Interviewer: The target is gamma-crystallin N, from Euteleostomi: MNRVNSIRVESGAWVCFDHPDFRGQQFILEHGDYPDFFRWNSHSDHMGSCRPVGMHGEHFRLEIFEGCNFTGQCLEFLEDCPFLQSRGWAKNCINAIKVYGDGAWVLYEEPNYRGRMYVVERGDFRSFSDWEAHSARVQSLRRVVNFF

The starting nanobody, numbered sequentially along its chain, is: QVQLVESGGGVVQPGRSLRLSCAASGSISSIIIMGWYRQAPGKQRELVASISIGSGSTNYADSVKGRFTISRDNSKNTMYLQMNSLKPEDTAVYYCYAFTVLDLGGGNLELRTYWGQGTQVTVSS

The two are predicted to dock like this:
């Protein structure tokens, strides 16, 4: 288990995990400085693994679904959303996701990009376990800033 | 610092094969992932394939799965992209890249991406 005091992201975007092998709580790191662990992880200075986000594009498209396996109500997003209910999404949960385009997204359990977070890249996520979340709770989402 | 040098690009007919190489030098112990992006004229640079240095796990864009194979020779710090069944849609400049994690001492990390200069691949009759 590695203790990490500070992080400087010189380029790209990265997703870091508190356990080895890309498991556990996720933390997004974008270009800039994280001079102490509270800036990247409010709970500990512990980092187990880290990988880059592979999507660098400007074409962002995300669909969220009320039910697993892409059933029920669906909403499309092309830009950041600080509060899903402002778009008519009556629940505080998402049960399936499709990610299109060439840009990645971050899902947050709380409004205004707060709380636990999960990075999703292009693909189909038939239930919250497919984005490695502990629950279906999501109330905000935003685009990953990932410059070359 | 890491330097990446690509080779193996060229002009080929549809259905033919090419093998790209990317030699890494410098602070190579900091590299955790290597791979290839490509950029066609007027389009965004897109991921083609990547390989994790530690685990050897690979990732491919859907458009190239089953046709392209990424591999690495650890002893020579060289990565390869075997491109089979080439299509006109594969025409692009192919860039080698490396993602690095460098510990500057005391748990102060620098995360950085390095890019090669690119090598042109053209698939046309």
């Amino acid at each position: 288990m590695n203790r990490v005091n500070s992080i400087r992201v010189e380029s790209g975007a990265w997703v870091c995990f508190d356990h080895p092998d890309f498991r556990g709580q996720q933390f997004i790191l974008e270009h800039g400085d994280y001079p102490d662990f509270f800036r990247w992880n409010s709970h500990s200075d512990h980092m187990g693994s880290c990988r880059p986000v592979g999507m660098h594009g400007e074409h962002f498209r995300l669909e969220i679904f009320e039910g697993c396996n892409f059933t029920g109500q669906c909403l499309e997003f092309l830009e950041d959303c600080p509060f899903l209910q402002s778009r008519g999404w009556a629940k505080n949960c998402i049960n399936a996701i499709k990610v299109y385009g060439d840009g990645a997204w971050v899902l947050y359990e709380e409004p205004n990009y707060r709380g636990r977070m999960y990075v999703v890249e292009r693909g189909d996520f038939r239930s919250f376990s497919d984005w490695e979340a502990h629950s279906a709770r999501v109330q905000s989402l935003r685009r990953v800033v990932n410059f070359f | 610092q890491v330097q990446l040098v690509e080779s193996g690009g060229g002009v080929v007919q549809p259905g033919r094969s090419l093998r790209l190489s990317c030699a890494a030098s410098g602070s190579i112990s900091s590299i955790i992932i290597m791979g290839w992006y490509r950029q066609a004229p007027g389009k965004q640079r897109e991921l083609v394939a990547s390989i994790s240095i530690g685990s050897g796990s690979t990732n491919y864009a859907d458009s190239v799965k089953g046709r392209f194979t990424i591999s690495r020779d650890n002893s020579k710090n060289t990565m390869y992209l075997q491109m089979n069944s080439l299509k006109p849609e594969d025409t692009a400049v192919y860039y080698c890249y490396a993602f690095t994690v460098l510990d500057l001492g005391g748990g102060n990390l620098e995360l950085r991406t390095y890019w090669g200069q690119g090598t042109q691949v053209t698939v046309s009759s």

Designer: All structures and changes in binding here are computed predictions, with no measurement to confirm them.

Interviewer: The first candidate is Glu110His/Arg112Tyr, in the binder's CDR3 loop. Both original residues lie against target Glu10, with Glu110 bringing a like charge close. What happens?

Designer: Predicted binding is reduced. His110 touches target Arg8 and hydrogen-bonds to Glu10, while Tyr112 still rests on Glu10. Losing arginine's positive charge beside that acid may cost more than relieving the repulsion gains, though the edits aren't separated.

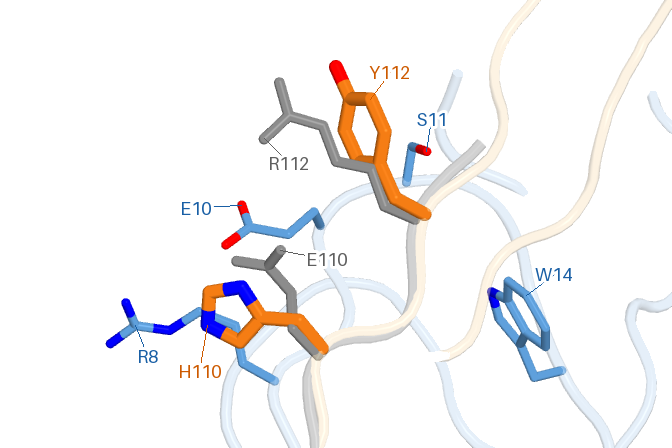
Glu110His/Arg112Tyr near target Arg8 and Glu10, with old side chains gray, new ones orange and target residues blue. Here and below, any dashes link polar atoms that lie close in one sampled model; the text goes by what most predictions agree on, which may be fewer bonds.

Interviewer: Back on the starting design, what about Phe99Leu/Gly107Asp/Leu111Phe, also in CDR3? Phe99 touches target Trp14 and Pro52, Gly107 makes backbone hydrogen bonds with target Asn5 and Ser6, and Leu111 sits against target Ile7, Val9 and Trp14.

Designer: It comes out behind in the prediction. Phe111 reaches further, to target Cys16, Leu29, Met47 and Cys50, but Leu99 loses Pro52 and Asp107 loses the Ser6 bond. Binder framework residue Tyr37 also loses its hydrogen bond to target Gly54. These losses may outweigh the added packing.

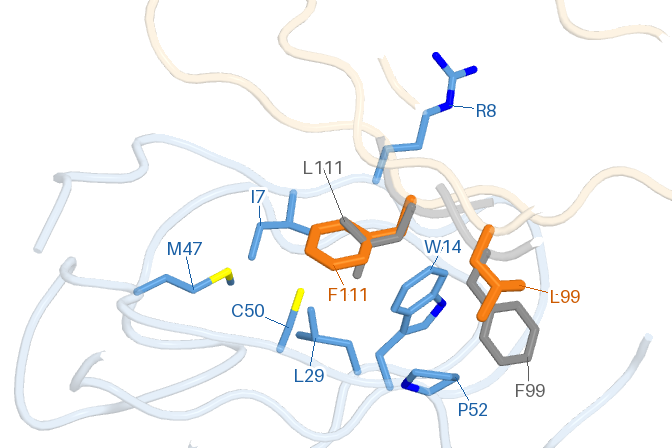
Phe99Leu/Leu111Phe with target Ile7, Trp14, Cys50 and Pro52.

Interviewer: And Leu111Val alone? Besides its nonpolar contacts, the leucine pairs its backbone with target Arg8 and Glu10.

Designer: The modelled interaction gets much weaker, and the binder has no reliable placement. Valine is shorter and branches near the backbone, so it probably underfills the hydrophobic pocket among the target's strands.

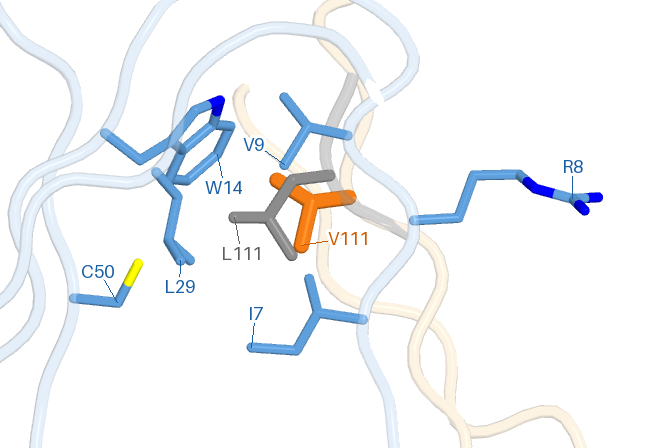
Leu111Val among target Ile7, Val9 and Trp14.

Interviewer: What does Leu111Glu do in that same pocket?

Designer: It is predicted to destabilize the complex severely. There is no trustworthy structure to inspect, but burying a carboxylate among nonpolar side chains would strip away its water with little in return.

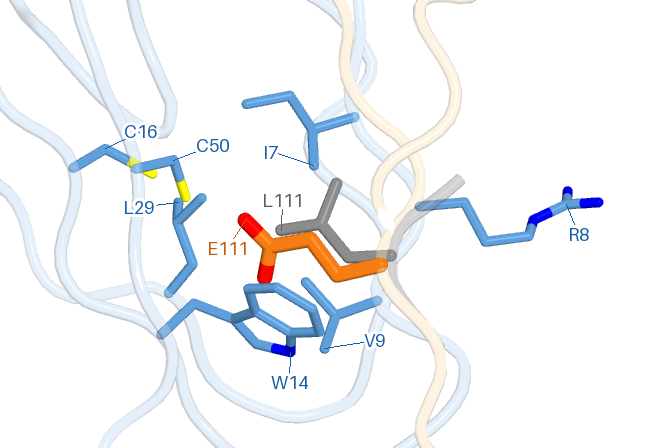
Leu111Glu laid onto the earlier design's pose, near target Ile7, Val9 and Trp14.

Interviewer: Consider Phe99Tyr/Val101Ile/Leu111Phe. Phe99 lies on target Trp14 and Pro52, Val101 in CDR3 only grazes Trp14, and Leu111 occupies the pocket.

Designer: This outperforms the start in silico and becomes the best design so far. Tyr99 keeps both contacts, Ile101 settles against Trp14, and Phe111 adds target Cys16, Leu29 and Cys50 while retaining its backbone pairing. Target Asn5 gains a hydrogen bond from binder Asn108 and loses one from binder Gly106. Fuller packing is a plausible reason, but no single edit can take the credit.

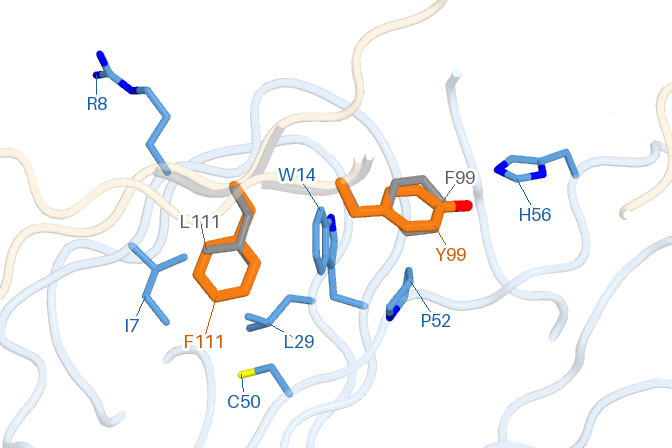
Phe99Tyr/Leu111Phe with target Trp14, Leu29, Cys50 and Pro52.

Interviewer: From that design comes Tyr99Leu/Phe111Ile/Thr113Val. The two rings share target Trp14, and Thr113, in CDR3, hydrogen-bonds through its backbone to target Ser11. How does it fare?

Designer: It falls far behind in the prediction, with no dependable binding arrangement. Isoleucine may fill the pocket poorly, as valine seems to, although the other edits could contribute.

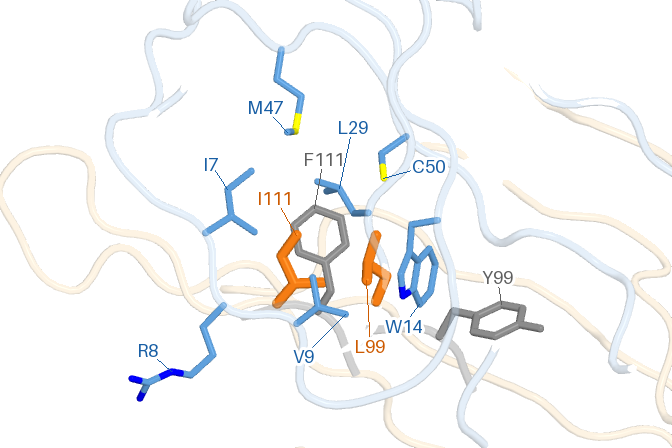
Tyr99Leu/Phe111Ile near target Ile7, Val9, Trp14 and Leu29.

Interviewer: What about Tyr99Arg/Leu109Arg? Tyr99 covers target Trp14 and Pro52. Leu109, in CDR3, touches target Val4 and pairs its backbone with Ser6 and Arg8.

Designer: Predicted binding is sharply reduced, and the geometry is too uncertain to read. Both edits put a long, charged side chain against nonpolar surface, so either could be responsible.

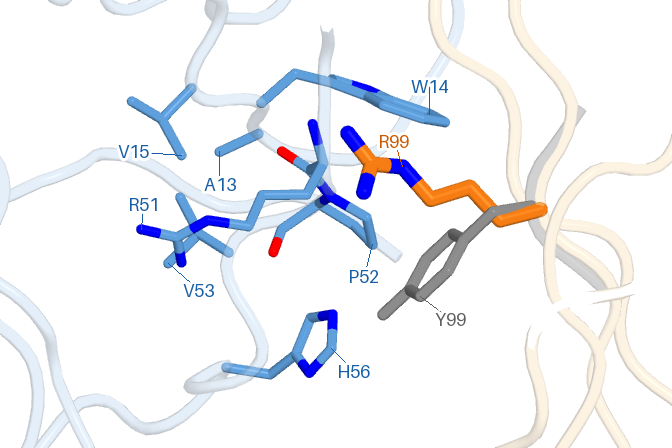
Tyr99Arg laid onto the earlier design's pose, near target Trp14, Arg51 and Pro52.

Interviewer: And Tyr99Trp/Gly107Ala? That changes the ring on target Trp14 and Pro52, and the glycine paired with target Asn5 and Ser6.

Designer: Predicted binding is essentially unchanged, so neither edit is kept. Trp99 adds target Val53 and His56, and Ala107 touches target Val4 with its backbone bonds intact. The contacts don't explain why the extra packing brings no gain.

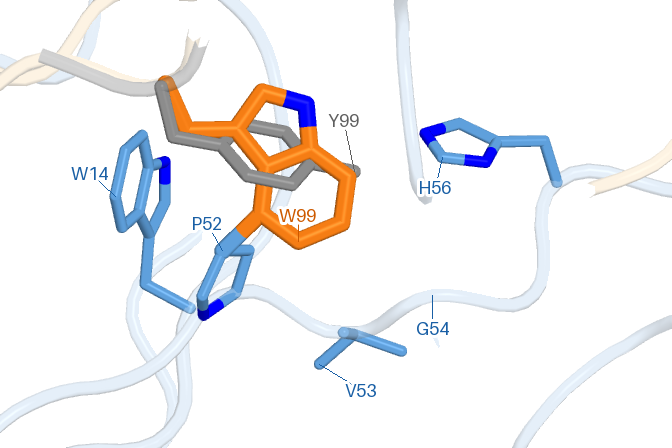
Tyr99Trp with target Trp14, Pro52, Val53 and His56.

Interviewer: Tyr99Phe/Asn108Val/Phe111Leu restores two starting residues beside target Trp14 and replaces the CDR3 asparagine that hydrogen-bonds to target Asn5 and Ser6. What follows?

Designer: The modelled interaction gets far weaker. Phe99 keeps its contacts, but Val108 merely brushes Ser6, and Leu111 falls short of target Cys16, Leu29 and Cys50. Binder Leu109 does pick up target Met47. The lost hydrogen bonds, the emptier pocket or both probably account for the drop.

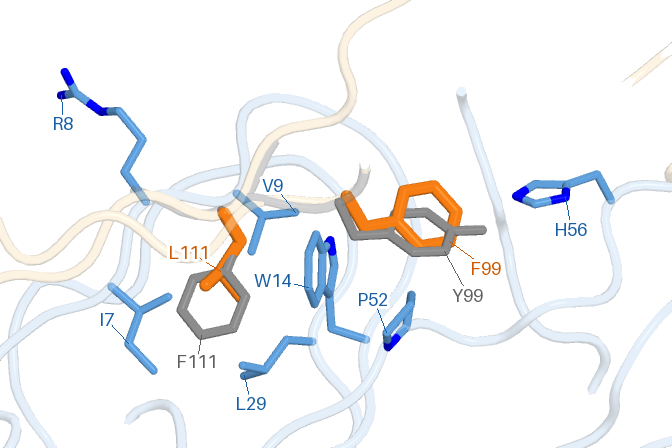
Tyr99Phe/Phe111Leu with target Ile7, Val9, Trp14 and Pro52.

Interviewer: How about Glu110Arg/Thr113Tyr? Glu110 still sits by the like charge of target Glu10, and Thr113 has its backbone bond to target Ser11.

Designer: The pair is predicted to stabilize the complex, and both join the best design so far. Tyr113 keeps the bond and lays its ring against target Ser11 and Gly12. Arg110 removes the pairing of two acids, yet lies against target Arg8, another like charge. The gain could come from the ring's packing or from the changed charge balance.

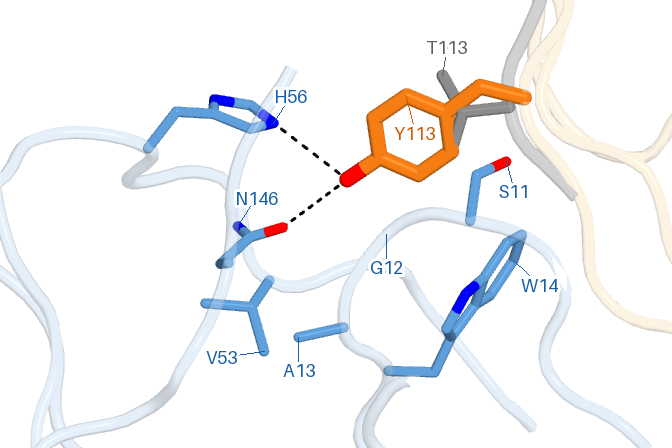
Thr113Tyr near target Ser11, Gly12, Trp14 and His56.

Interviewer: On that background, Tyr99Asn swaps the ring on target Trp14 and Pro52 for a small amide. What is the result?

Designer: It comes out ahead in the prediction and is carried forward. Asn99 touches the same two residues, while binder Tyr113 loses its packing against target Ser11. Those contacts don't explain the gain, but this single edit indicates that position 99 needs no aromatic ring in this setting.

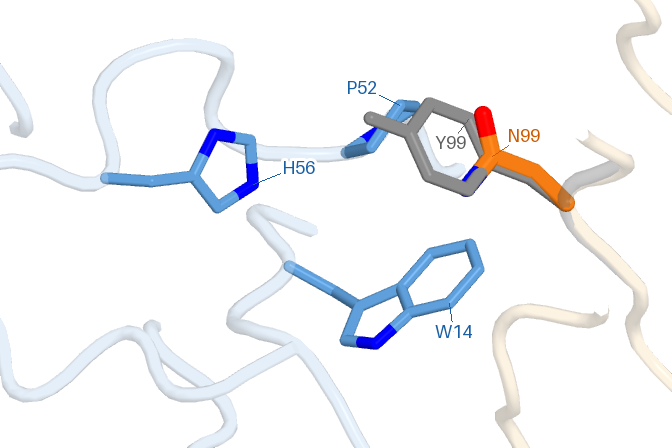
Tyr99Asn beside target Trp14, Pro52 and His56.

Interviewer: Take Thr100Phe/Ile101Met/Leu109Thr. Thr100, in CDR3, hardly reaches target Trp14, Ile101 now contacts target Cys50, and Leu109 rests on target Val4.

Designer: That underperforms badly in silico and yields no credible docked structure. Threonine may supply too little nonpolar surface at 109, or the new side chains at 100 and 101 may disturb the loop's shape. The effects can't be told apart.

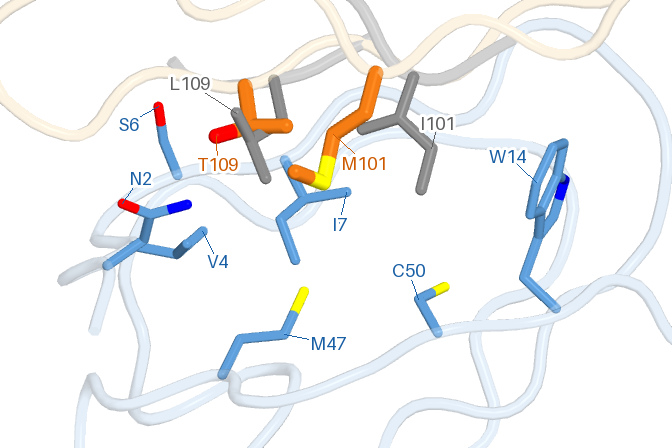
Ile101Met/Leu109Thr near target Val4, Trp14, Met47 and Cys50.

Interviewer: What of Tyr113Ile? In the best design so far, the tyrosine touches target Gly12, Trp14, His56 and Phe148, and hydrogen-bonds to His56.

Designer: The two come out about level in the prediction, so tyrosine stays. Ile113 keeps the backbone bond to target Ser11 and touches Ser11 and Gly12. This suggests that the tyrosine's more distant contacts, including the His56 bond, are dispensable.

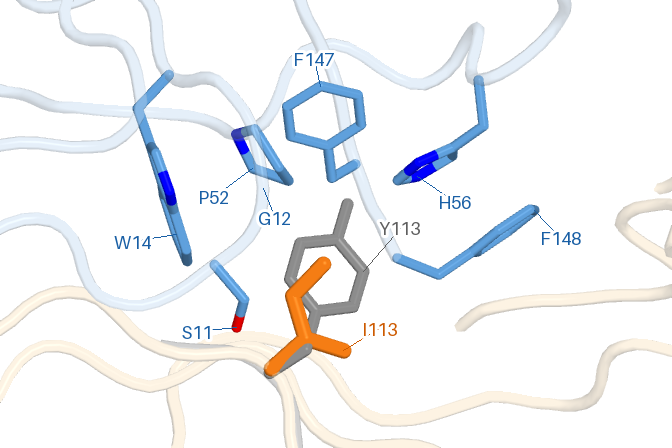
Tyr113Ile with target Ser11, Gly12, His56 and Phe148.

Interviewer: And Leu109Val/Phe111Glu, which changes the leucine on target Val4 and the ring in the pocket?

Designer: Predicted binding is greatly reduced, leaving the binder's position unresolved. Glutamate at 111 is the likely cause, given its earlier effect alone, so this says little about valine at 109.

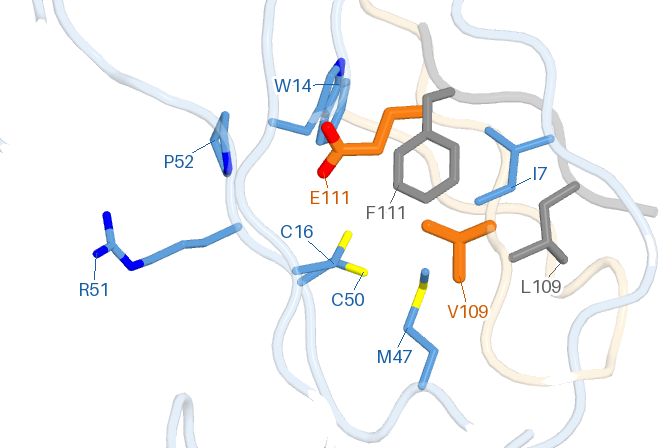
Leu109Val/Phe111Glu laid onto the earlier design's pose, near target Ile7, Trp14 and Cys50.

Interviewer: What does Phe111Asp do by itself? The ring contacts target Ile7, Val9, Trp14, Cys16, Leu29 and Cys50.

Designer: It is predicted to destabilize the complex heavily, and no convincing arrangement emerges. Aspartate is both short and charged, so it would probably leave the pocket largely empty while paying to shed water.

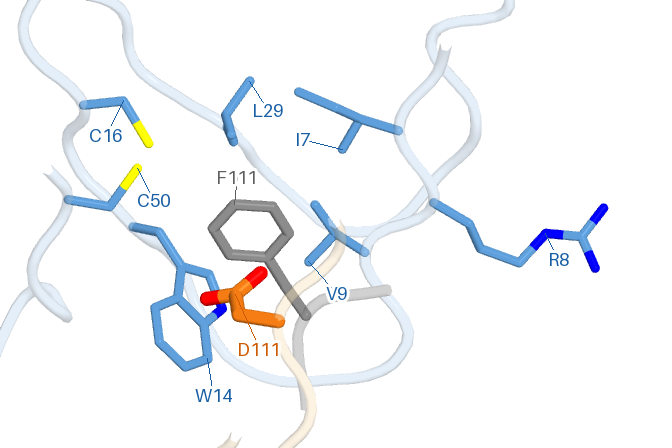
Phe111Asp laid onto the earlier design's pose, among target Ile7, Trp14, Cys16 and Leu29.

Interviewer: How does Asn108His/Leu109Gln/Arg112Phe fare? Asn108 bonds to target Asn5 and Ser6, Leu109 touches target Val4, and Arg112 now forms a salt bridge with target Glu10.

Designer: The modelled interaction gets much weaker, and its contacts can't be assigned reliably. Phenylalanine cannot form the salt bridge, glutamine makes a nonpolar contact polar, and histidine may not reproduce asparagine's hydrogen bonds. Any of these could matter.

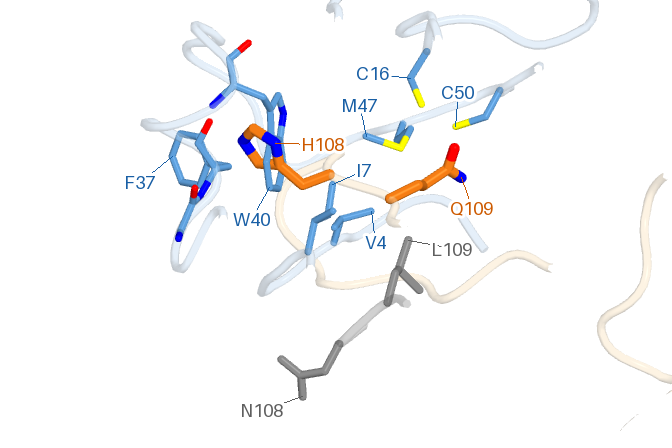
Asn108His/Leu109Gln laid onto the earlier design's pose, near target Val4, Ile7 and Met47.

Interviewer: And Phe111Tyr, which adds a hydroxyl to the ring lying among target Trp14, Cys16, Leu29 and Cys50?

Designer: It comes out far behind in the prediction, without a well-defined complex. The pocket presumably lacks either room for the hydroxyl or a hydrogen-bond partner for it. Being aromatic appears not to be enough.

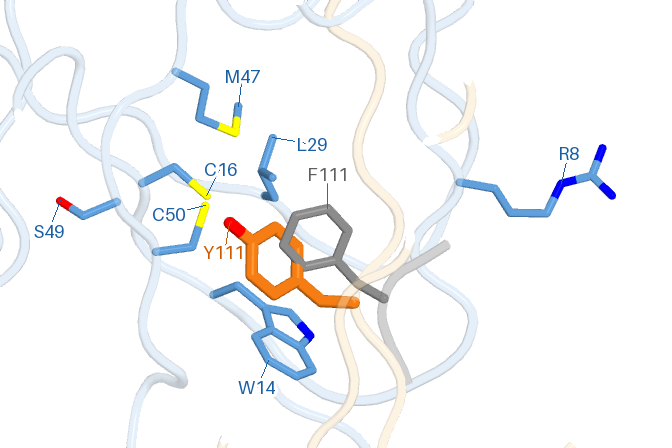
Phe111Tyr laid onto the earlier design's pose, near target Trp14, Cys16, Leu29 and Cys50.

Interviewer: Which design is best overall?

Designer: The one carrying Phe99Asn/Val101Ile/Glu110Arg/Leu111Phe/Thr113Tyr, whose predicted binding is greatly improved over the start and whose interface is modelled with confidence: QVQLVESGGGVVQPGRSLRLSCAASGSISSIIIMGWYRQAPGKQRELVASISIGSGSTNYADSVKGRFTISRDNSKNTMYLQMNSLKPEDTAVYYCYANTILDLGGGNLRFRYYWGQGTQVTVSS

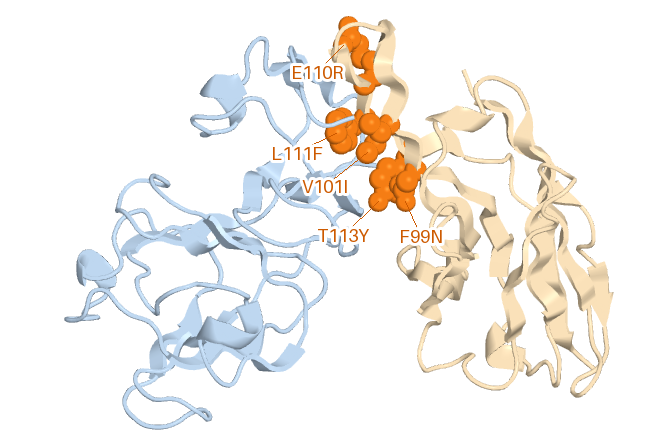
The whole final complex, with the target pale blue, the binder pale orange and side chains that differ from the start as orange spheres.

Interviewer: What does this target want from a binder?

Designer: The predictions favor a CDR3 that runs alongside the target's Asn5 to Ser11 stretch like an extra strand, held by backbone hydrogen bonds from binder positions 107, 109, 111 and 113. The clearest side-chain preference is at 111, which needs a large, wholly nonpolar group. Leucine serves, and phenylalanine reaches more of the pocket, although its advantage is never isolated. Valine, tyrosine, glutamate and aspartate there each sharply reduce predicted binding.

Around that anchor, the predictions favor keeping binder Asn108 for hydrogen bonds, Leu109 against target Val4 and Arg112 beside target Glu10, though that evidence comes from combined edits. Binder Ile101 and Arg110 likewise arrive only with other changes. Position 113 accepts tyrosine or isoleucine, and position 99 does better with a small amide than with tyrosine. Outside CDR3, binder Ile33 meets target Pro52, and framework Tyr37, Arg45 and Trp115 gather around target Phe148, with their preferences untested.

Above all, the predictions favor keeping charge and hydroxyl groups out of the pocket and leaving it well filled. Extra contacts elsewhere do not by themselves improve modelled binding.